# Side-chain changes in a minibinder against a PadR-domain protein

The target is a bacterial protein, the transcription regulator PadR N-terminal domain-containing protein.

Target sequence: MPEARGVDRELKRGTLEMILLQLLSRRPMYGYEIVAELRAHGGELFSLKEGTLYPVLYRLEDAGWIEPRWETLERGVPRKYYRLTPSGAEKLKVLIRDWRSFVAAVDRLLGREKKR

Starting binder sequence: SDEEAIADIVENAGPFPSLAEAIVRMLRAGGSSRERIREFLRALRRLARYLLDGSDELARRRAQ

Structure prediction before any mutation:
Amino acid sequence: MPEARGVDRELKRGTLEMILLQLLSRRPMYGYEIVAELRAHGGELFSLKEGTLYPVLYRLEDAGWIEPRWETLERGVPRKYYRLTPSGAEKLKVLIRDWRSFVAAVDRLLGREKKR
Amino acid sequence: SDEEAIADIVENAGPFPSLAEAIVRMLRAGGSSRERIREFLRALRRLARYLLDGSDELARRRAQ
């Protein structure tokens, strides 16, 4: 169980950039909405803690692929949400294409093609 | 055959070097590594269905 957990962390880190860009391509989201979407669609593997999510968001923001926006509520504190940028949309298209090639290679590893 | 699978994964790792490294490490560790990789792919397929269908969402709206 501990060794499976460490591997899960590395595998998630390898795919989280694409996943987050795809989520934000649907609509802008607050951080809590991103967590909820990952839980709803990623099952146990992608039930993320904040310590895993926000470093990835920072990398995407630093790369210019997403951008923060601020909503200032009357009498309240500003609220931060994220939006996909045009360059992020272009990056996402490349990642999705290459994701499909990579999954095919892993499927060959698992012997699915040997069943012919 | 594990060597063939490792070479194939490395060849196709381009945009996902951390993911490829993790899979290779699991294969070299032995044991129930294929079962763990299979479980990972099931979870990714669940997300991939969401990711792929999401990229088609705008195309469906324009098809109306």
């Amino acid at each position: 169980m501990p060794e499976a957990r460490g591997v899960d962390r590395e595998l998630k880190r390898g795919t989280l950039e694409m996943i987050l860009l795809q989520l934000l391509s649907r609509r802008p989201m607050y951080g809590y909405e991103i967590v909820a979407e990952l839980r709803a669609h990623g099952g146990e593997l992608f039930s993320l803690k904040e310590g895993t999510l926000y470093p990835v968001l920072y990398r995407l923001e630093d790369a210019g692929w997403i951008e923060p926006r601020w909503e200032t509520l009357e009498r309240g504190v500003p609220r931060k949400y994220y939006r996909l940028t045009p360059s992020g949309a272009e990056k996402l298209k490349v990642l999705i294409r290459d994701w499909r090639s990579f999954v095919a290679a892993v499927d060959r590893l698992l012997g699915r093609e040997k069943k012919r | 055959s594990d060597e063939e699978a490792i070479a194939d994964i490395v060849e196709n790792a381009g945009p996902f070097p951390s993911l490829a490294e993790a899979i290779v490490r699991m294969l070299r560790a032995g044991g129930s590594s294929r079962e763990r990789i299979r479980e990972f792919l099931r979870a990714l397929r669940r997300l991939a269905r969401y990711l792929l269908d999401g990229s088609d969402e705008l195309a469906r709206r324009r098809a109306q």

All structures and outcomes here are computed predictions, plausible but untested by experiment.

## 1. L44F

How is L44F, in the binder's third helix, expected to compare with the starting design? That design is our first template, meaning the best design so far. It has no reliable modelled pose, so L44 has no assignable partners.

Binding is predicted to be comparable, and L44 stays. The phenylalanine lies against target T15, M18, I19, F46 and W99. These mostly nonpolar neighbors suit an aromatic ring, but plausible contacts alone do not make a better design.

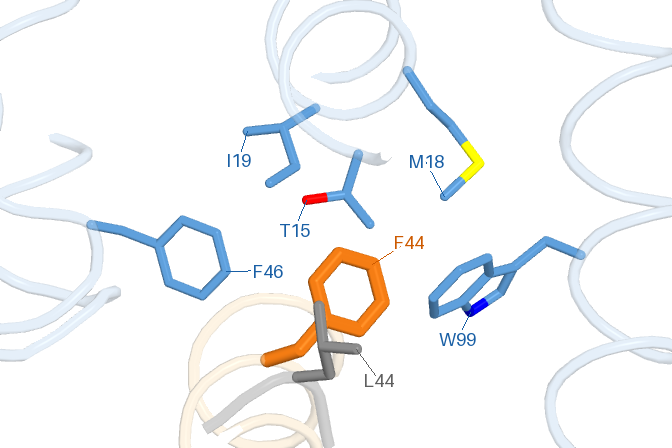
L44F beside target T15, M18, I19, F46 and W99, with the old side chain gray, the new one orange and target residues blue. In every panel, a dashed line is a polar contact in that particular model; the text goes by what most predictions agree on, which may be fewer bonds.

## 2. R25N

Would R25N, in the second helix of this still unplaced binder, count as an affinity-maturing change?

No, predicted affinity stays flat, and the template keeps R25. Trading a long, positive side chain for a short, neutral amide leaves the pose unresolved, so there are no contacts to interpret.

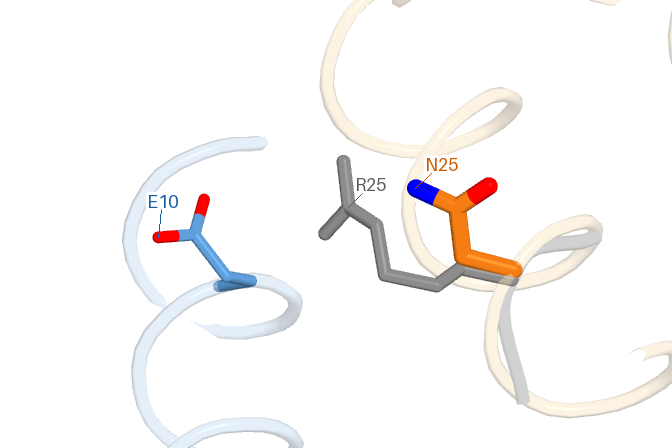
R25N shown with target E10.

## 3. A48V

Suppose A48V is introduced in helix 3, where the alanine's contacts are also unknown. What happens to binding?

Probably very little, by this prediction, so the change is dropped. Valine only grazes target M18 and W99, which suggests that its extra methyl groups bury little surface.

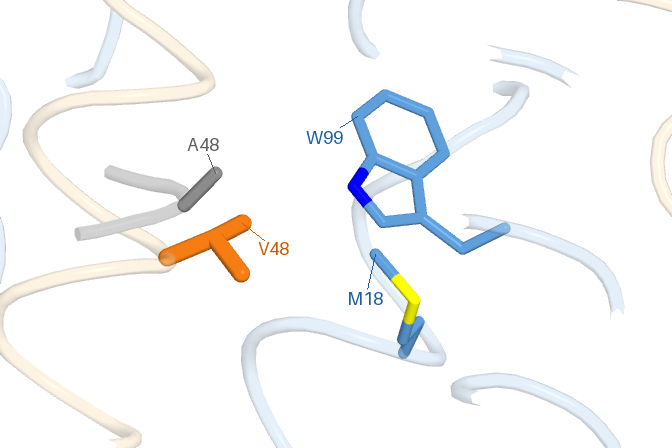
A48V shown with target M18 and W99.

## 4. L27F/Y50W

What should we expect from L27F/Y50W, which enlarges one side chain in helix 2 and another in helix 3? Neither old residue has dependable contacts to go on.

Predicted binding improves, and this variant becomes the template. Binder F27 rests on target L109, while W50 lies against target R26 and H41. Phenylalanine is a good hydrophobic partner for leucine, and tryptophan offers a broad face to arginine and histidine. Either could help seat the binder, but their contributions cannot be separated here.

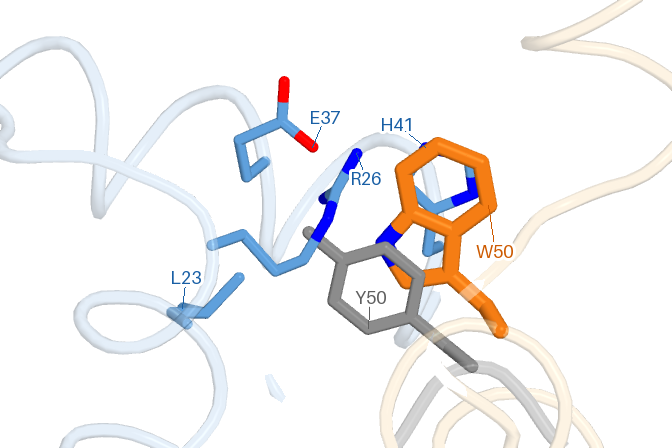
Y50W among target L23, R26, E37 and H41.

## 5. L19Y/A43M/L47F

Does L19Y/A43M/L47F mature affinity? In helix 2, binder L19 sits against target L11, W99 and F102. In helix 3, A43 brushes target L45, and L47 meets target I19, H41, G42 and F46.

No, it erodes predicted affinity, and the template stands. The variant has no trustworthy pose. All three side chains grow, two at sites that are already packed, so crowding is a reasonable guess, though no single change can be blamed.

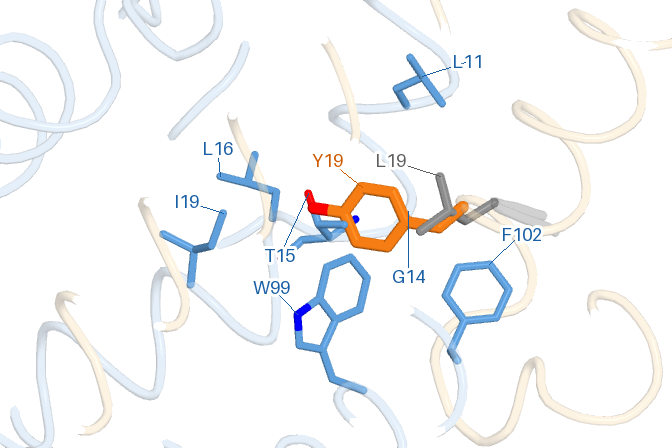
L19Y, overlaid on the template's pose, with target L11, G14, T15, W99 and F102.

## 6. R34H

If R34H is made in helix 3, where the arginine only just reaches target L110, how does binding respond?

It is predicted to change little, and R34 stays. Histidine makes the same glancing contact with target L110, so the swap seems to offer nothing new.

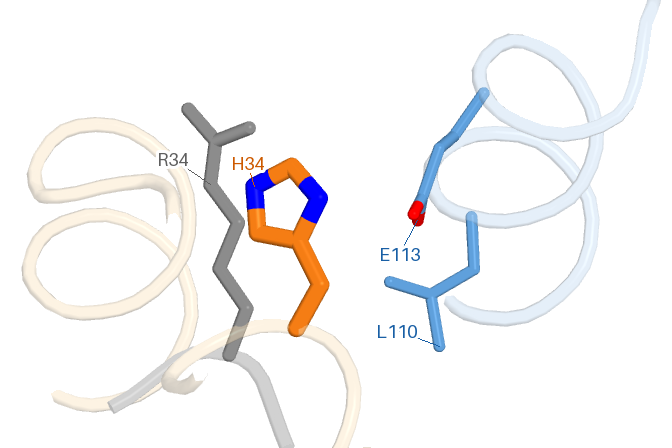
R34H beside target L110 and E113.

## 7. I23V

Where should I23V rank against the template? This helix 2 isoleucine nestles against target L11, F102 and V106.

The two are expected to bind comparably, so the template is unchanged. Valine makes only light contact with target F102, V106 and L109, and binder F16 loses its packing against target F102. The position appears to tolerate a smaller branched hydrophobic residue.

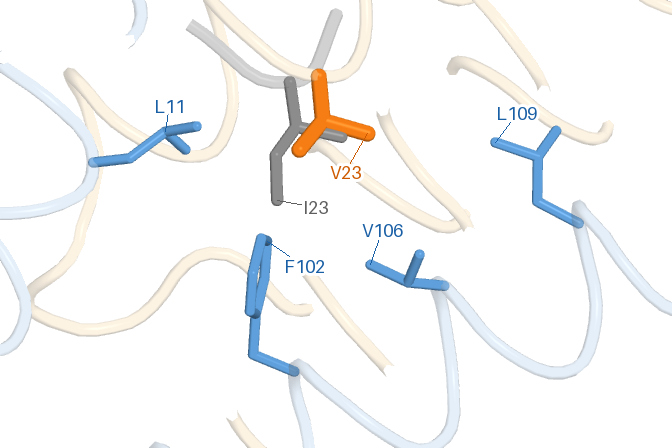
I23V among target L11, F102, V106 and L109.

## 8. A13I/R25Q

Is A13I/R25Q an affinity-maturing pair? Binder A13, in a loop, skims target F102, and binder R25 now forms a salt bridge with target E10.

No, computed affinity falls, and neither change is kept. The binder can no longer be placed with confidence. Glutamine lacks the charge for a salt bridge, and isoleucine may crowd the loop. R25N removes the same charge without a predicted penalty, but on a template with no settled pose, so the cause remains open.

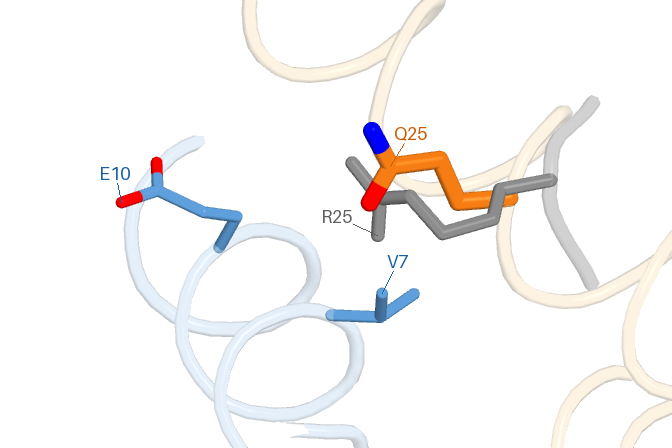
R25Q shown with target V7 and E10.

## 9. L19H

Suppose L19H alone replaces the binder leucine that meets target L11, W99 and F102. What becomes of binding?

It is predicted to weaken, and L19 stays. No dependable pose emerges. Histidine probably fits poorly because it brings a rigid, polar ring into a hydrophobic patch. The same reasoning fits the earlier variant containing L19Y, but here the position is tested by itself.

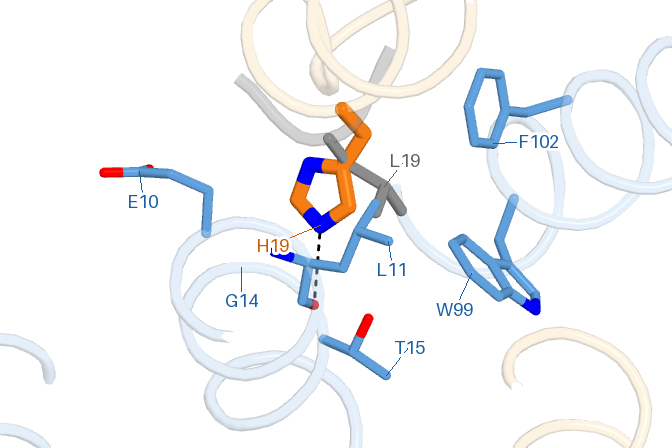
L19H among target E10, L11, G14, T15, W99 and F102.

## 10. P15S

How is P15S likely to fare? The proline lies in the loop between the binder's first two helices and leans on target L95 and D98.

Modelled binding improves, making this the new template. S15 stays against target D98 and hydrogen-bonds to it through both backbone and side chain. Proline has neither a backbone NH nor a hydroxyl, so these new donors plausibly explain the gain. Elsewhere, binder L51 picks up target I19, while binder F16 loses its packing with target M18 and F102.

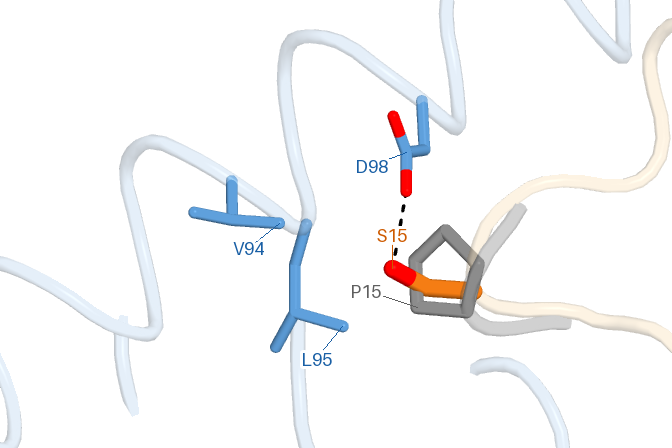
P15S beside target V94, L95 and D98.

## 11. L52F

Would L52F raise affinity, given that this helix 3 leucine makes only faint contact with target Q22 and R100?

No, predicted affinity holds level, and the template stays as it is. Phenylalanine settles against target Q22 and I96. The larger side chain reaches the surface more fully, and the contacts do not explain why that brings no advantage.

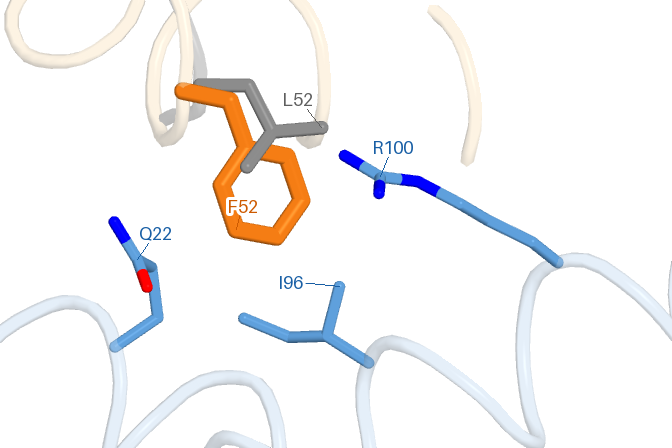
L52F beside target Q22, I96 and R100.

## 12. I9F/F27M

Imagine making I9F/F27M, where I9 in helix 1 covers target A105, V106 and L109, and F27 also rests on target L109. What happens to binding?

Little change is expected, and the pair is set aside. F9 adds target F102 to the old contacts, and M27 adds target L110. Binder F16 regains target F102, and binder L51 forms a backbone hydrogen bond to target Q22. However, helix 1 loses the salt bridge from D8 to target R108, along with packing by A5 and N12. The gains and losses may simply cancel.

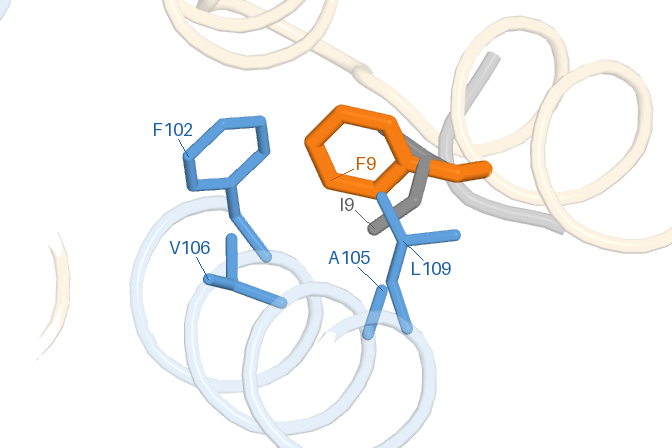
I9F among target F102, A105, V106 and L109.

## 13. A5D

What is the expected outcome of A5D, which puts a negative charge where a helix 1 alanine touches target L109?

Binding is predicted to improve, and D5 enters the template. Aspartate keeps that contact and forms a salt bridge with target R112, a charge match that likely helps. Binder D2 and I6 also come against target L109, and binder F27 reaches target L110, suggesting a closer fit at this end of the target helix.

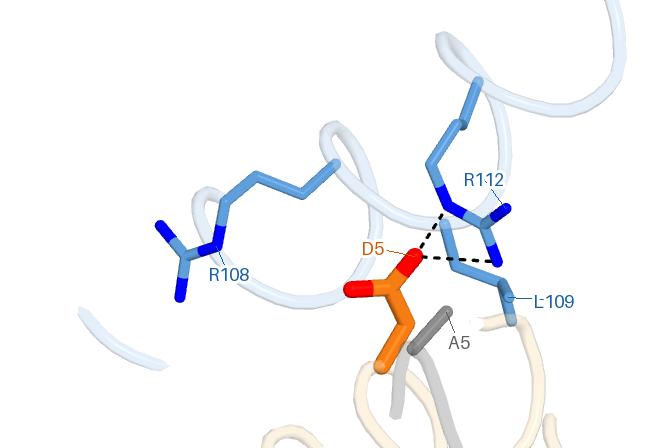
A5D beside target R108, L109 and R112.

## 14. A48S

Can A48S mature affinity from a helix 3 position where alanine has no consistent contact with the target?

Yes, predicted affinity rises, and S48 is carried forward. Serine itself only brushes target Q22. Binder W50 gains a hydrogen bond to target H41, and binder A22 meets target E10. Meanwhile, binder R38 loses a salt bridge to target E113, and binder L51 its backbone bond to target Q22. A small polar group may suit this spot better than the valine tried earlier, but these mixed shifts give no clear explanation.

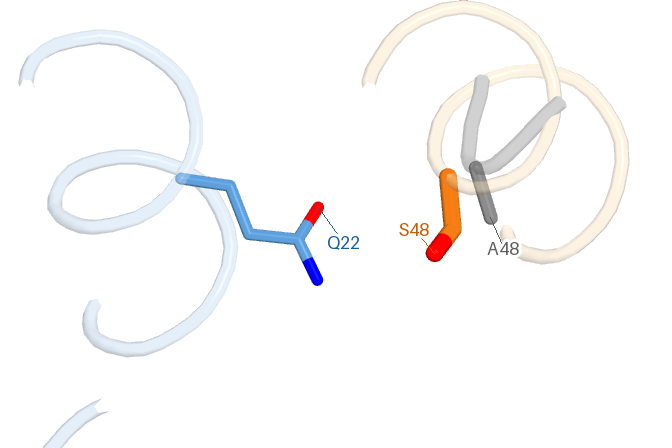
A48S shown with target Q22.

## 15. A22L

Suppose A22L lengthens the helix 2 alanine that now sits against target E10. How does binding change?

It is expected to strengthen, and the variant becomes the template. Leucine keeps the contact with target E10 and extends to target L11. It probably buries more nonpolar surface at the edge of the patch used by binder L19.

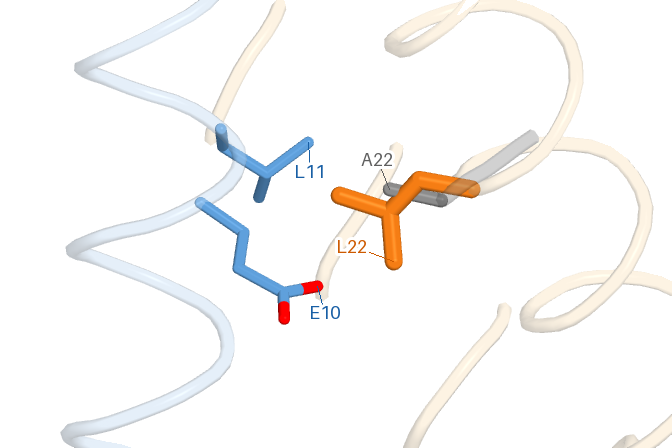
A22L beside target E10 and L11.

## 16. D5A/I23V/L52F

How should D5A/I23V/L52F compare with the template? Binder D5 touches target L109 and pairs with target R112, I23 lies against target F102 and V106, and L52 grazes target Q22.

Predicted binding improves, and all three changes enter the template. The binder shifts on the target. A5 gives up the salt bridge, V23 lightly touches target F102, V106 and L109, and F52 presses against target Q22 and I96.

Binder N12 and F16 gain packing with target A105 and M18, respectively, and binder R34 hydrogen-bonds to the backbone of target L110. Binder D2, I6 and I9 each lose some packing. On earlier templates, I23V and L52F are each neutral and aspartate beats alanine at position 5, so the benefit seems to depend on the combination and its altered pose.

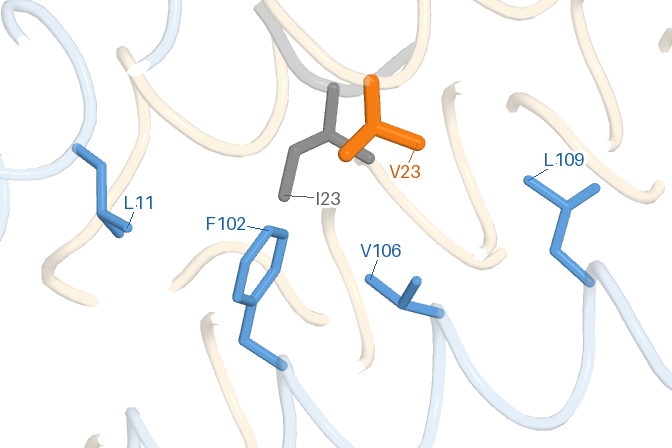
I23V shown with target L11, F102, V106 and L109.

## 17. F40Y

Is F40Y an affinity-maturing change? It adds a hydroxyl to a helix 3 ring lodged against target V7, L11 and F102.

No, it lowers predicted affinity, and F40 stays. Tyrosine keeps target V7 and F102 but loses L11, and binder R34 loses its hydrogen bond to the target backbone. A hydroxyl is costly to bury without a partner, which may push the ring out of its hydrophobic seat.

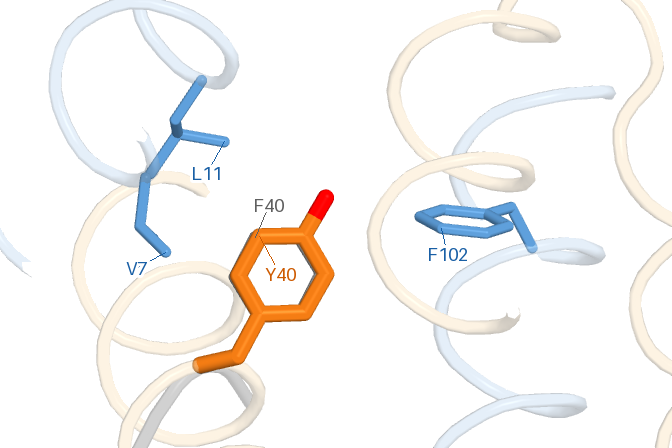
F40Y among target V7, L11 and F102.

## 18. I9L/L44Y/W50S

What happens to binding if I9L/L44Y/W50S is introduced? Binder I9 covers target A105, V106 and L109, and L44 fits against target W99, F102, V103 and V106. W50 lies on target I19 and H41, with a backbone hydrogen bond to target R26.

Binding is predicted to weaken, so the template holds. In a shifted pose, L9 trades target L109 for F102. Y44 moves to target M18, I19, F46 and W99 and hydrogen-bonds to target Q22. S50 hydrogen-bonds to target H41 but loses target I19 and R26. The binder's helix 2 gains packing, while its R34, I37 and F40 lose contacts. Removing the large indole or displacing residue 44 could be responsible, but neither is tested alone.

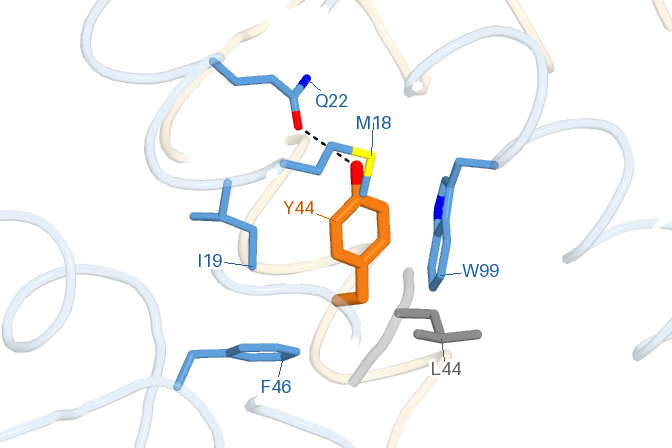
L44Y, with the template overlaid on the variant's pose, beside target M18, I19, Q22, F46 and W99.

## 19. R36N

What outcome is likely for R36N, at a helix 3 arginine that makes no lasting contact with the target?

Predicted binding is comparable, and R36 is retained. Asparagine just reaches target M1, and binder V23 packs more closely against target F102. The position is probably too peripheral for this swap to matter.

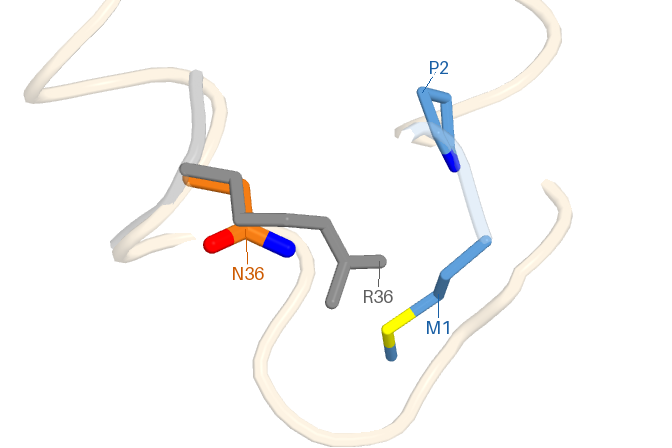
R36N beside target M1 and P2.

## The best design and what the target favors

The best design is variant 16, predicted to bind far better than the start. It carries P15S/A22L/I23V/L27F/A48S/Y50W/L52F, with position 5 back at its original alanine.

Final binder sequence: SDEEAIADIVENAGSFPSLAELVVRMFRAGGSSRERIREFLRALRRLSRWLFDGSDELARRRAQ

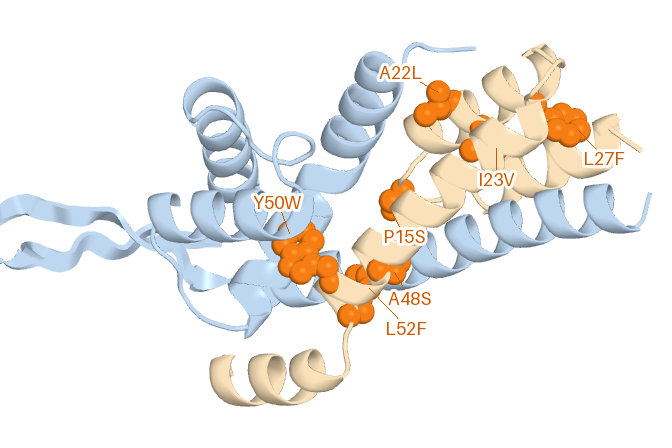
The whole final complex, with the target pale blue, the binder pale orange and side chains that differ from the start as orange spheres.

The predictions favor a broad hydrophobic face. Binder L19, F40 and L44 surround target F102, with L19 and F40 also covering target L11. Binder I9, F27, I37 and L41 continue that face along target V106, L109 and L110, and leucine is preferred over alanine at binder position 22. Toward the end of helix 3, L47, W50, L51 and F52 supply large side chains for the surface around target I19, Q22, H41 and I96. The aromatics at 27, 50 and 52 bring predicted gains only as parts of combinations.

Around this face, the predictions favor matched polar groups: serine at 15 to hydrogen-bond with target D98, and serine at 48, which bonds to target W99 in the final model. Binder D8 pairs with target R108, while binder R25, R34 and R45 pair with target E10, E113 and D107, respectively.

The clearest things to avoid are polar rings at binder positions 19 and 40. More tentatively, since the evidence comes from combined changes, the predictions discourage enlarging several packed residues at once, removing the charge at 25 once it is paired, and shrinking the tryptophan at 50.